The target was a phage head closure protein from Herbaspirillum.

Target sequence: MRAGKLNQRITIQSRSAANDSVGQRVLVWSEFARIWSDVRLQNGKGVVTAGREAGVIAGSMRIRPRSDLSSDMRILWGGQIFDIKAIVPFPDGMRDCMDLVVESGANNG

Starting binder sequence: PPYPQLPGVEILEVRRLSPDRFRIRFRTKKGEPPVYVNAESEEDALRKFVRFVRLLPADVRGDGFANQ

Predicted structure:
């Protein structure tokens, strides 16, 4: 089994509350981590191009295992913002990776 | 209610962790990893899992090569 080709740089952001200069509470995205990933998006193969979901790009991003991610984070890659829709951590030493299911343009709940 | 039928994937448990977060445990030939999804209900979590599992690499789903 292989972790794939971790050759794409992704930025993971988390949201935190901060006060602006007038004391107003705002939510801001800030860099949580910048890591290597194997990015595999379905818009490159036959699913998105069928015209059903032209505004949504979905796929997986494979990364090294870590336990500090949550599904309320988001990812910047390729000039796009992806929501983390699912996190699939793997058991420790059996695999050298974990998978994130991501979607762009689906920020609405 | 019965869980969806998926190739090489058996859903073992769906557990609410918070008002909008679920953990789904599933089994493949590769192991029994959890998956964490944002959802508003158990039904929503399962629907999302069925959609998302197709996006996972074959070596997580227990299928040698995915053509999907």
């Amino acid at each position: 089994m292989r972790a794939g080709k971790l050759n794409q740089r992704i930025t993971i952001q988390s949201r935190s509350a901060a006060n602006d200069s007038v004391g107003q509470r705002v939510l801001v995205w800030s860099e949580f981590a910048r890591i290597w990933s194997d990015v595999r998006l379905q818009n490159g193969k036959g699913v998105v191009t069928a015209g059903r979901e032209a505004g949504v790009i979905a796929g997986s991003m494979r990364i090294r295992p870590r336990s500090d991610l949550s599904s309320d984070m988001r990812i910047l890659w390729g000039g796009q913002i992806f929501d983390i829709k699912a996190i699939v951590p793997f058991p420790d030493g059996m695999r050298d990776c974990m998978d994130l299911v991501v979607e762009s343009g689906a920020n609405n709940g | 209610p019965p869980y969806p039928q998926l190739p090489g994937v058996e859903i073992l448990e769906v557990r609410r962790l918070s008002p909008d977060r679920f953990r789904i445990r599933f089994r493949t030939k590769k192991g029994e990893p959890p998956v964490y999804v944002n959802a508003e209900s158990e039904e929503d979590a399962l629907r999302k899992f069925v959609r998302f599992v197709r996006l996972l690499p074959a070596d997580v789903r227990g299928d040698g090569f995915a053509n999907q």

All structures and outcomes here were computed rather than measured, so every effect on binding is a prediction.

## Mutant 1: L56T

The binder's Leu56, in the loop after its helix, rested against the target's Val88 and Val101. With L56T, the mutant ranked far worse than the starting design, which remained the incumbent. No reliable complex was predicted. Threonine is shorter and partly polar, so it probably covered these hydrophobic valines poorly.

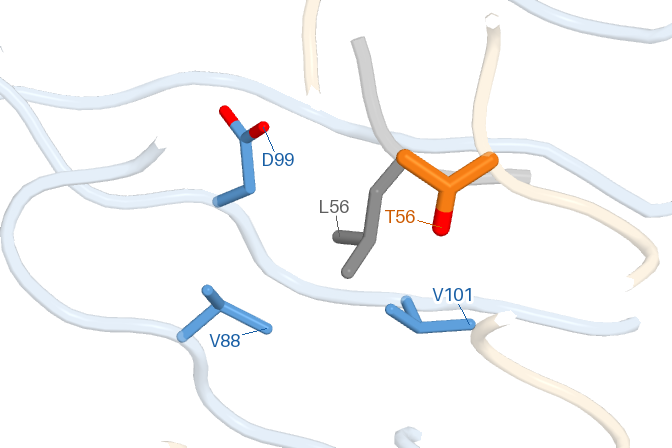
L56T near target Val88, Asp99 and Val101, with the old side chain gray, the new one orange and target residues blue. In every panel, a dashed line is a polar contact in that particular model; only those that persist from model to model count as bonds in the text.

## Mutant 2: P34L and L56R

Pro34, on the binder's third strand, lay against target Pro89, while Leu56 covered the two valines. The double mutant scored far below the incumbent, and its placement on the target was uncertain. Arginine's charge would be costly to bury against valines, although the two edits could not be judged separately.

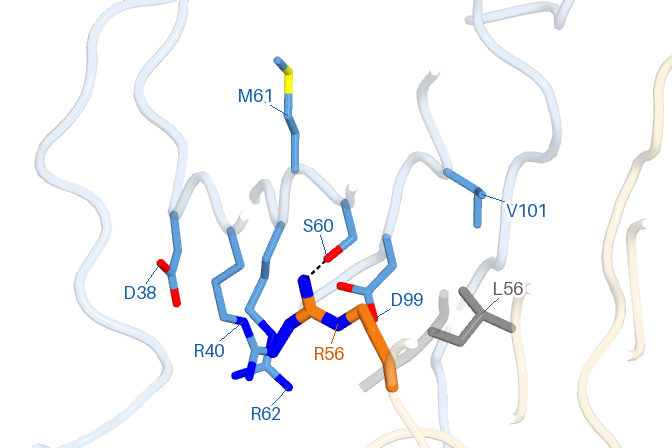
L56R with target residues including Ser60, Arg62, Asp99 and Val101.

## Mutant 3: F52Q

F52Q replaced a ring on the binder's helix that touched target Lys85 and Val101. This mutant ranked far worse, with no dependable binding arrangement. Flexible, polar glutamine likely could not reproduce the broad face that phenylalanine offered to the valine and the lysine's carbon chain.

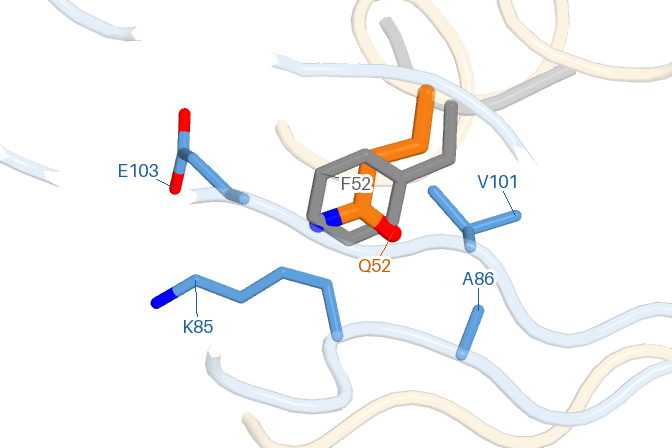
F52Q with target Lys85, Ala86, Val101 and Glu103.

## Mutant 4: F52W

F52W enlarged the same ring, which sat against target Lys85 and Val101. The mutant scored below the incumbent. Trp52 kept both partners, but the binder's Pro33 lost contact with target Val88. The bulkier ring may have shifted how the binder sat.

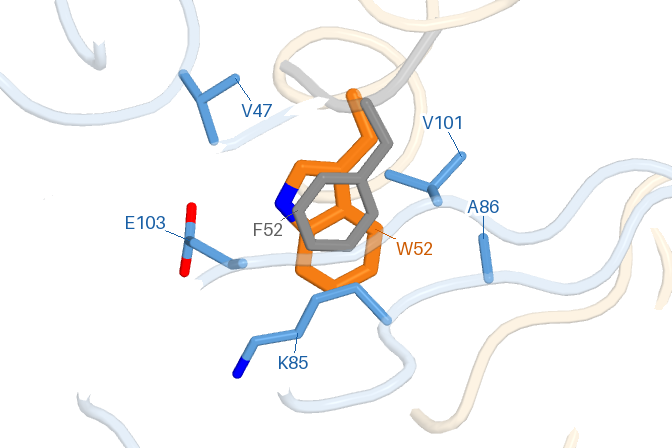
F52W with target Val47, Lys85, Ala86, Val101 and Glu103.

## Mutant 5: L56K

L56K put lysine where the binder's leucine met target Val88 and Val101. It ranked far worse than the incumbent and yielded no trustworthy complex. Despite its long carbon chain, lysine ends in a charge that the valines probably could not accommodate.

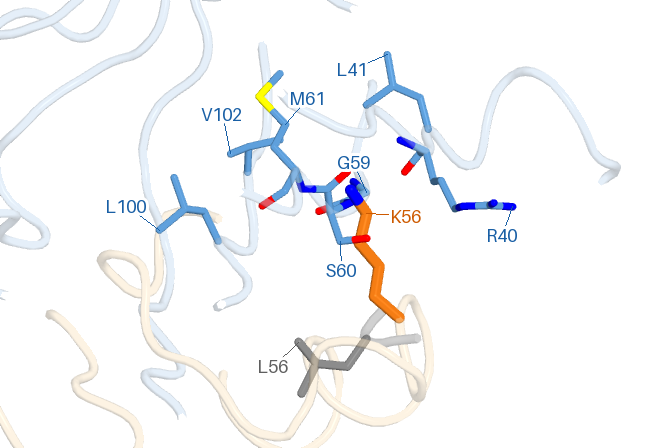
L56K laid onto the earlier design's pose, with target residues including Arg40, Gly59, Ser60 and Leu100.

## Mutant 6: N38Y and F52W

Asn38, on the binder's third strand, hydrogen-bonded to target Ser71, and Phe52 touched target Lys85 and Val101. Together the edits scored far below the incumbent, leaving the docking unresolved. F52W alone had cost less, which suggested that a bulky tyrosine at 38 added to the damage, at least in this combination.

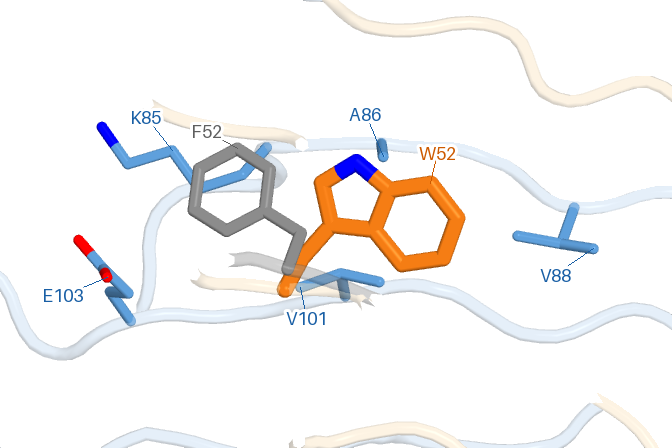
F52W with target Lys85, Ala86, Val88, Val101 and Glu103.

## Mutant 7: E42P and V60I

The binder's Glu42, in the helix, had no lasting target contact, while Val60, in the following loop, touched target Phe90. This mutant ranked worse. Pro42 also stayed off the target, but Ile60 reached Val88, Arg95 and Asp99 as well as Phe90. Meanwhile, binder Pro33 and Leu56 lost target Val88, and binder Val37 lost target Ala86. Isoleucine may have crowded its neighbors, or proline may have disturbed the helix.

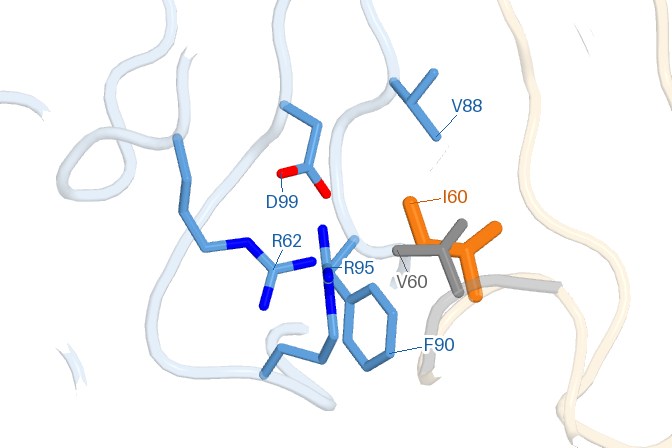
V60I with target Arg62, Val88, Phe90, Arg95 and Asp99.

## Mutant 8: P33Y and F52Y

Tyrosines replaced the binder's Pro33, which leaned on target Val88 from the third strand, and Phe52, which met target Lys85 and Val101. The mutant scored above the incumbent and took its place, carrying both edits forward. Tyr33 only grazed target Val88 and Phe90, while Tyr52 kept the old partners and added Ala86. Tyrosine at 52 plausibly extended the ring's reach without tryptophan's width, but neither edit was tested alone.

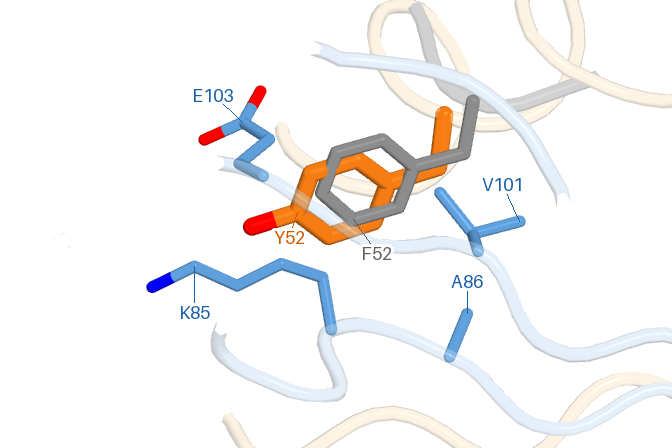
F52Y with target Lys85, Ala86, Val101 and Glu103.

## Mutant 9: N38Q

N38Q lengthened the binder side chain that hydrogen-bonded to target Ser71. The mutant ranked about level with the incumbent and was not kept. Gln38 made the same bond, so the site apparently had room for a slightly longer amide.

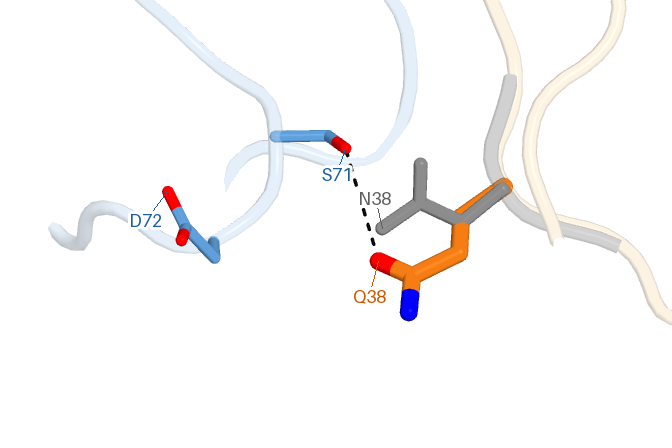
N38Q with target Ser71 and Asp72.

## Mutant 10: D59S

In the incumbent, Asp59, in the loop after the helix, formed a salt bridge with target Arg62. D59S scored below that design. Ser59 hydrogen-bonded to the arginine, and binder Tyr36 and Asn38 gained packing against target Ile87 and Ser71, respectively. These gains apparently did not make up for the lost charge pairing.

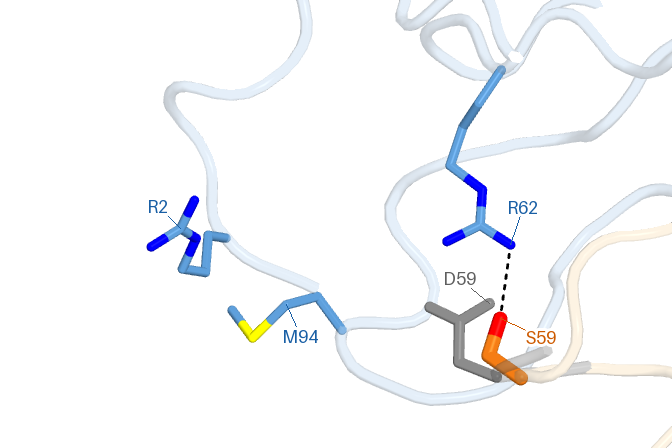
D59S with target Arg2, Arg62 and Met94.

## Mutant 11: V35A and D59Q

Val35, on the binder's third strand, sat against target Val88, and Asp59 paired with target Arg62. The double mutant ranked worse. Ala35 only brushed target Ile87 and Val88, and Gln59 hardly reached Arg62 and Arg95. Binder Phe26 picked up target Val88 and Tyr36 picked up Ile87, while Val37 lost Ala86. Reduced hydrophobic cover, the missing charge or both could have been responsible.

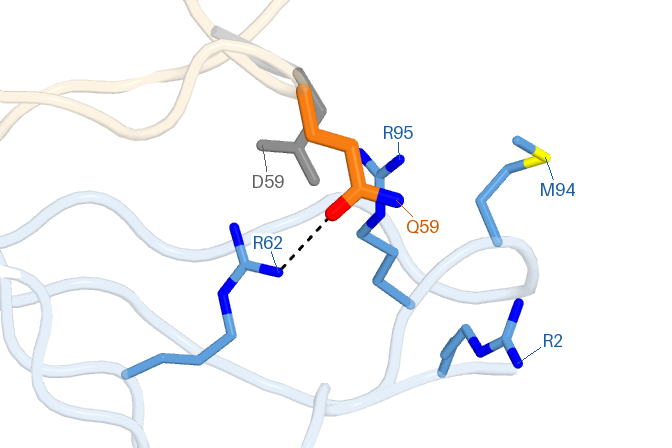
D59Q with target Arg2, Arg62, Met94 and Arg95.

## Mutant 12: R51M and Q68H

Arg51, on the binder's helix, made a salt bridge with target Glu103, whereas the terminal Gln68 had no regular partner. The mutant scored about even with the incumbent, which stayed. Neither new residue held a target contact. Binder Tyr33 settled onto target Val88, and Val37 left target Ala86. The bridge seemed dispensable, perhaps because water competes well for exposed charges, though the other changes could have masked a cost.

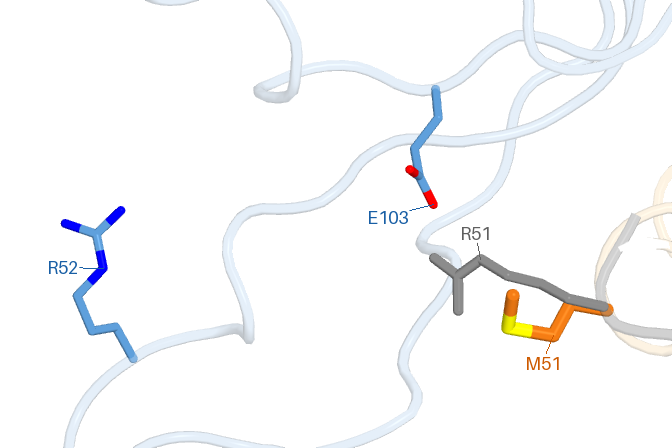
R51M with target Arg52 and Glu103.

## Mutant 13: D59E

D59E lengthened the binder's acidic partner for target Arg62. This mutant ranked worse than the incumbent. Glu59 kept the salt bridge and also packed against the arginine, but binder Pro57 lost target Ser60. Charge alone was evidently not enough, and the longer side chain may have displaced the loop.

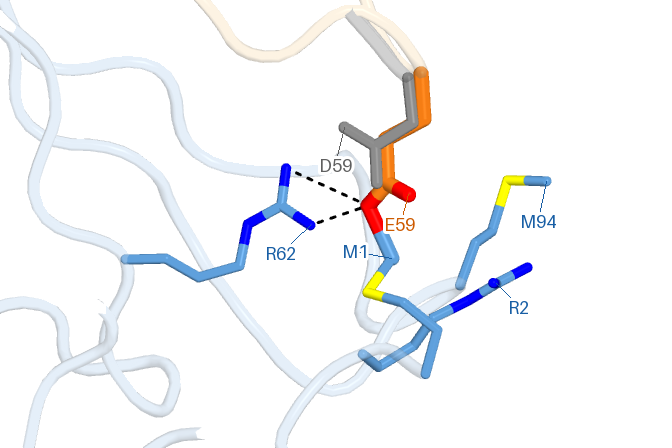
D59E with target Met1, Arg2, Arg62 and Met94.

## Mutant 14: V35Y and Y52I

The binder's Val35 touched target Val88, and Tyr52 lay across target Lys85, Ala86 and Val101. The mutant scored far below the incumbent, and no convincing complex emerged. Isoleucine lacks the flat ring that seemed to suit position 52, but tyrosine might equally have overfilled the space at 35.

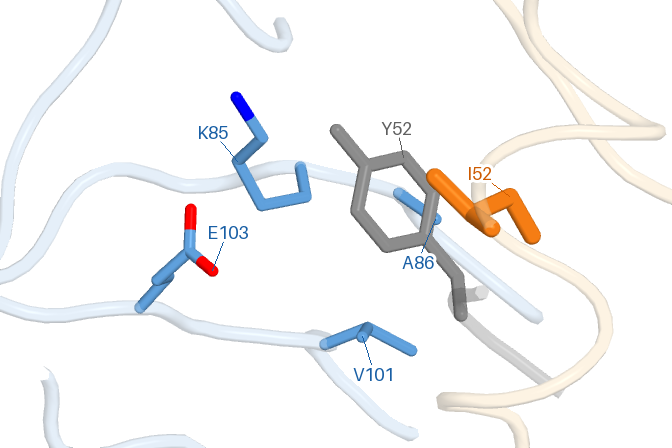
Y52I with target Lys85, Ala86, Val101 and Glu103.

## Mutant 15: L56V

L56V shortened the binder residue covering target Val88 and Val101 while keeping it hydrophobic. It ranked far worse. Val56 scarcely touched either valine, and binder Val37 lost target Ala86. Taken with the threonine and lysine mutants, this suggested that the site needed leucine's reach as well as its nonpolar character.

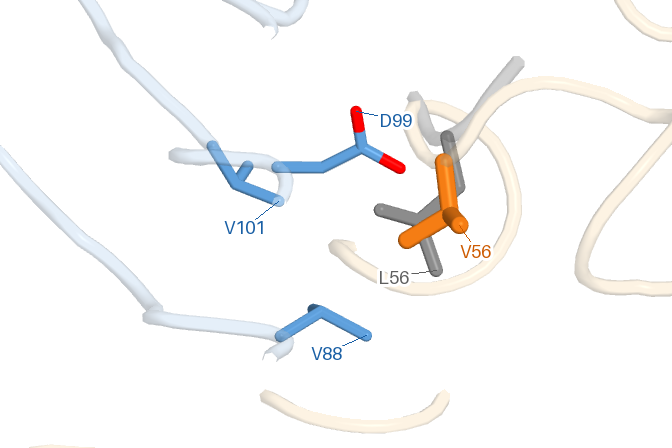
L56V with target Val88, Asp99 and Val101.

## Mutant 16: V35M

V35M put a longer, unbranched side chain where the binder's valine met target Val88. The mutant scored above the incumbent and replaced it, keeping both earlier tyrosines. Met35 touched target Ala86 as well as Val88, and binder Tyr36 gained packing against target Ile87. Flexible methionine probably filled space along the target strand that valine had left open.

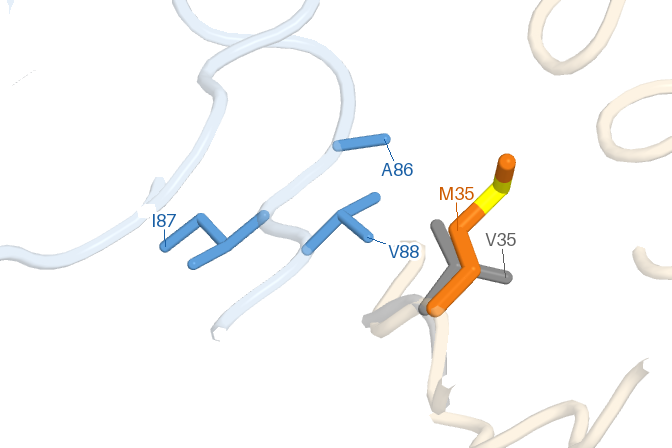
V35M with target Ala86, Ile87 and Val88.

## Mutant 17: N38I

N38I removed the binder amide that hydrogen-bonded to target Ser71. The ranking was essentially unchanged, and the incumbent stayed. Ile38 packed against the serine instead, suggesting that simple contact could stand in for the hydrogen bond.

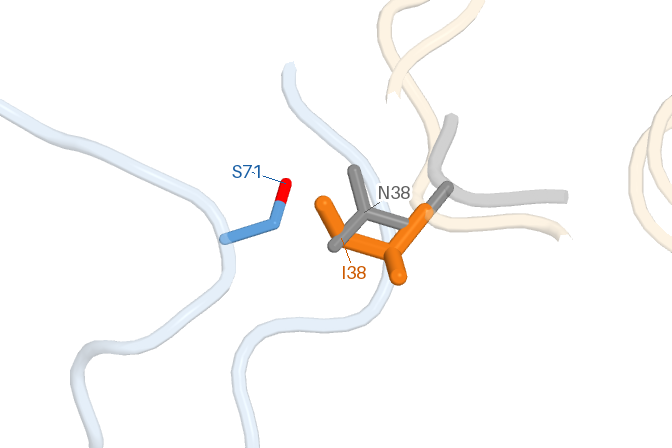
N38I with target Ser71.

## Mutant 18: P34R

P34R replaced the binder proline that rested on target Pro89. The mutant scored on a par with the incumbent and was not adopted. Arg34 made only glancing contact with target Ile87, Val88 and Pro89. Close packing here seemed to matter little, which pointed toward L56R as the likelier problem in mutant 2.

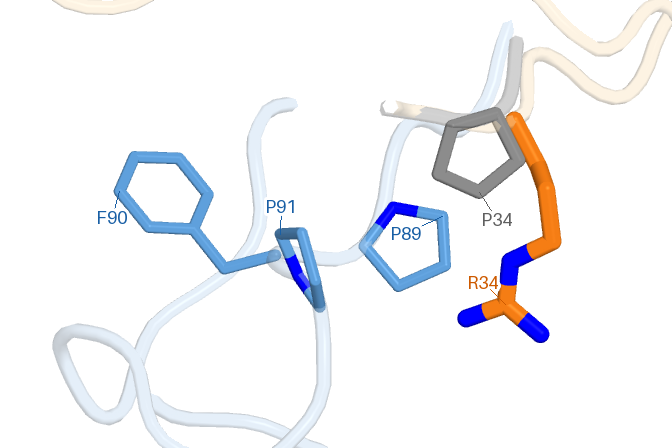
P34R with target Pro89, Phe90 and Pro91.

## Mutant 19: E32N

Glu32, on the binder's third strand, only skimmed target Pro91. E32N ranked about the same as the incumbent, which was retained. Asn32 lightly touched target Pro91 and Met94, so the position was probably too peripheral for its charge to matter.

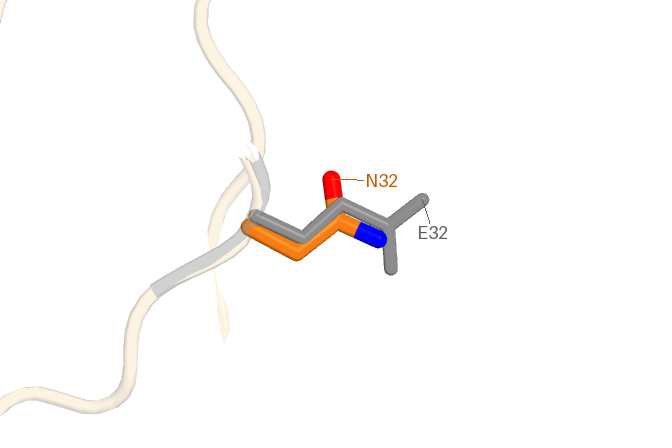
E32N, with no target residue close enough to be drawn.

## What the predictions favor

The best design was mutant 16, carrying P33Y, V35M and F52Y. It ranked far better than the start, and its interface was predicted with confidence.

Final binder sequence: PPYPQLPGVEILEVRRLSPDRFRIRFRTKKGEYPMYVNAESEEDALRKFVRYVRLLPADVRGDGFANQ

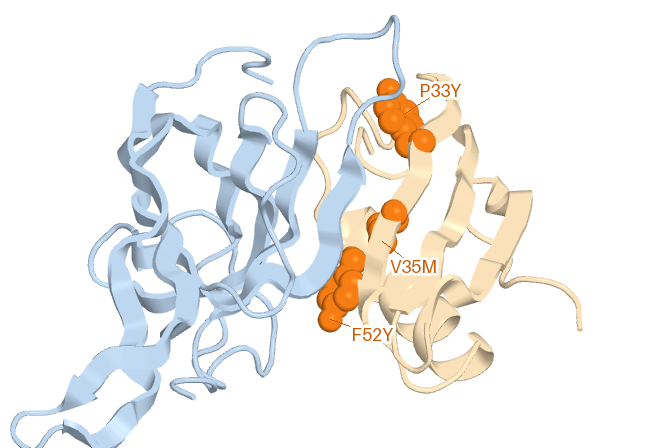
The final complex, with the target pale blue, the binder pale orange and side chains that differ from the start as orange spheres.

The predictions favored a binder strand laid along target residues 86 to 89, with a backbone hydrogen bond from binder Tyr36 to target Ile87. On that strand, flexible, hydrophobic Met35 covered target Ala86 and Val88. Tyr33 ended up against target Phe90, Pro91 and Met94, although its own contribution was never isolated.

Over target Val101, the predictions favored leucine at binder position 56 and a single aromatic ring, tyrosine or phenylalanine, at 52. Binder Leu55 and Pro57 also lined this face, but were never varied. Opposite target Arg62 and Arg95, the short acidic side chain of Asp59 was preferred. Binder positions 32, 34, 38 and probably 51 allowed some variation, with no predicted gain.

The predictions argued most strongly against shorter, polar or charged residues at 56 and glutamine at 52, and less strongly against tryptophan at 52 and neutralizing or lengthening Asp59.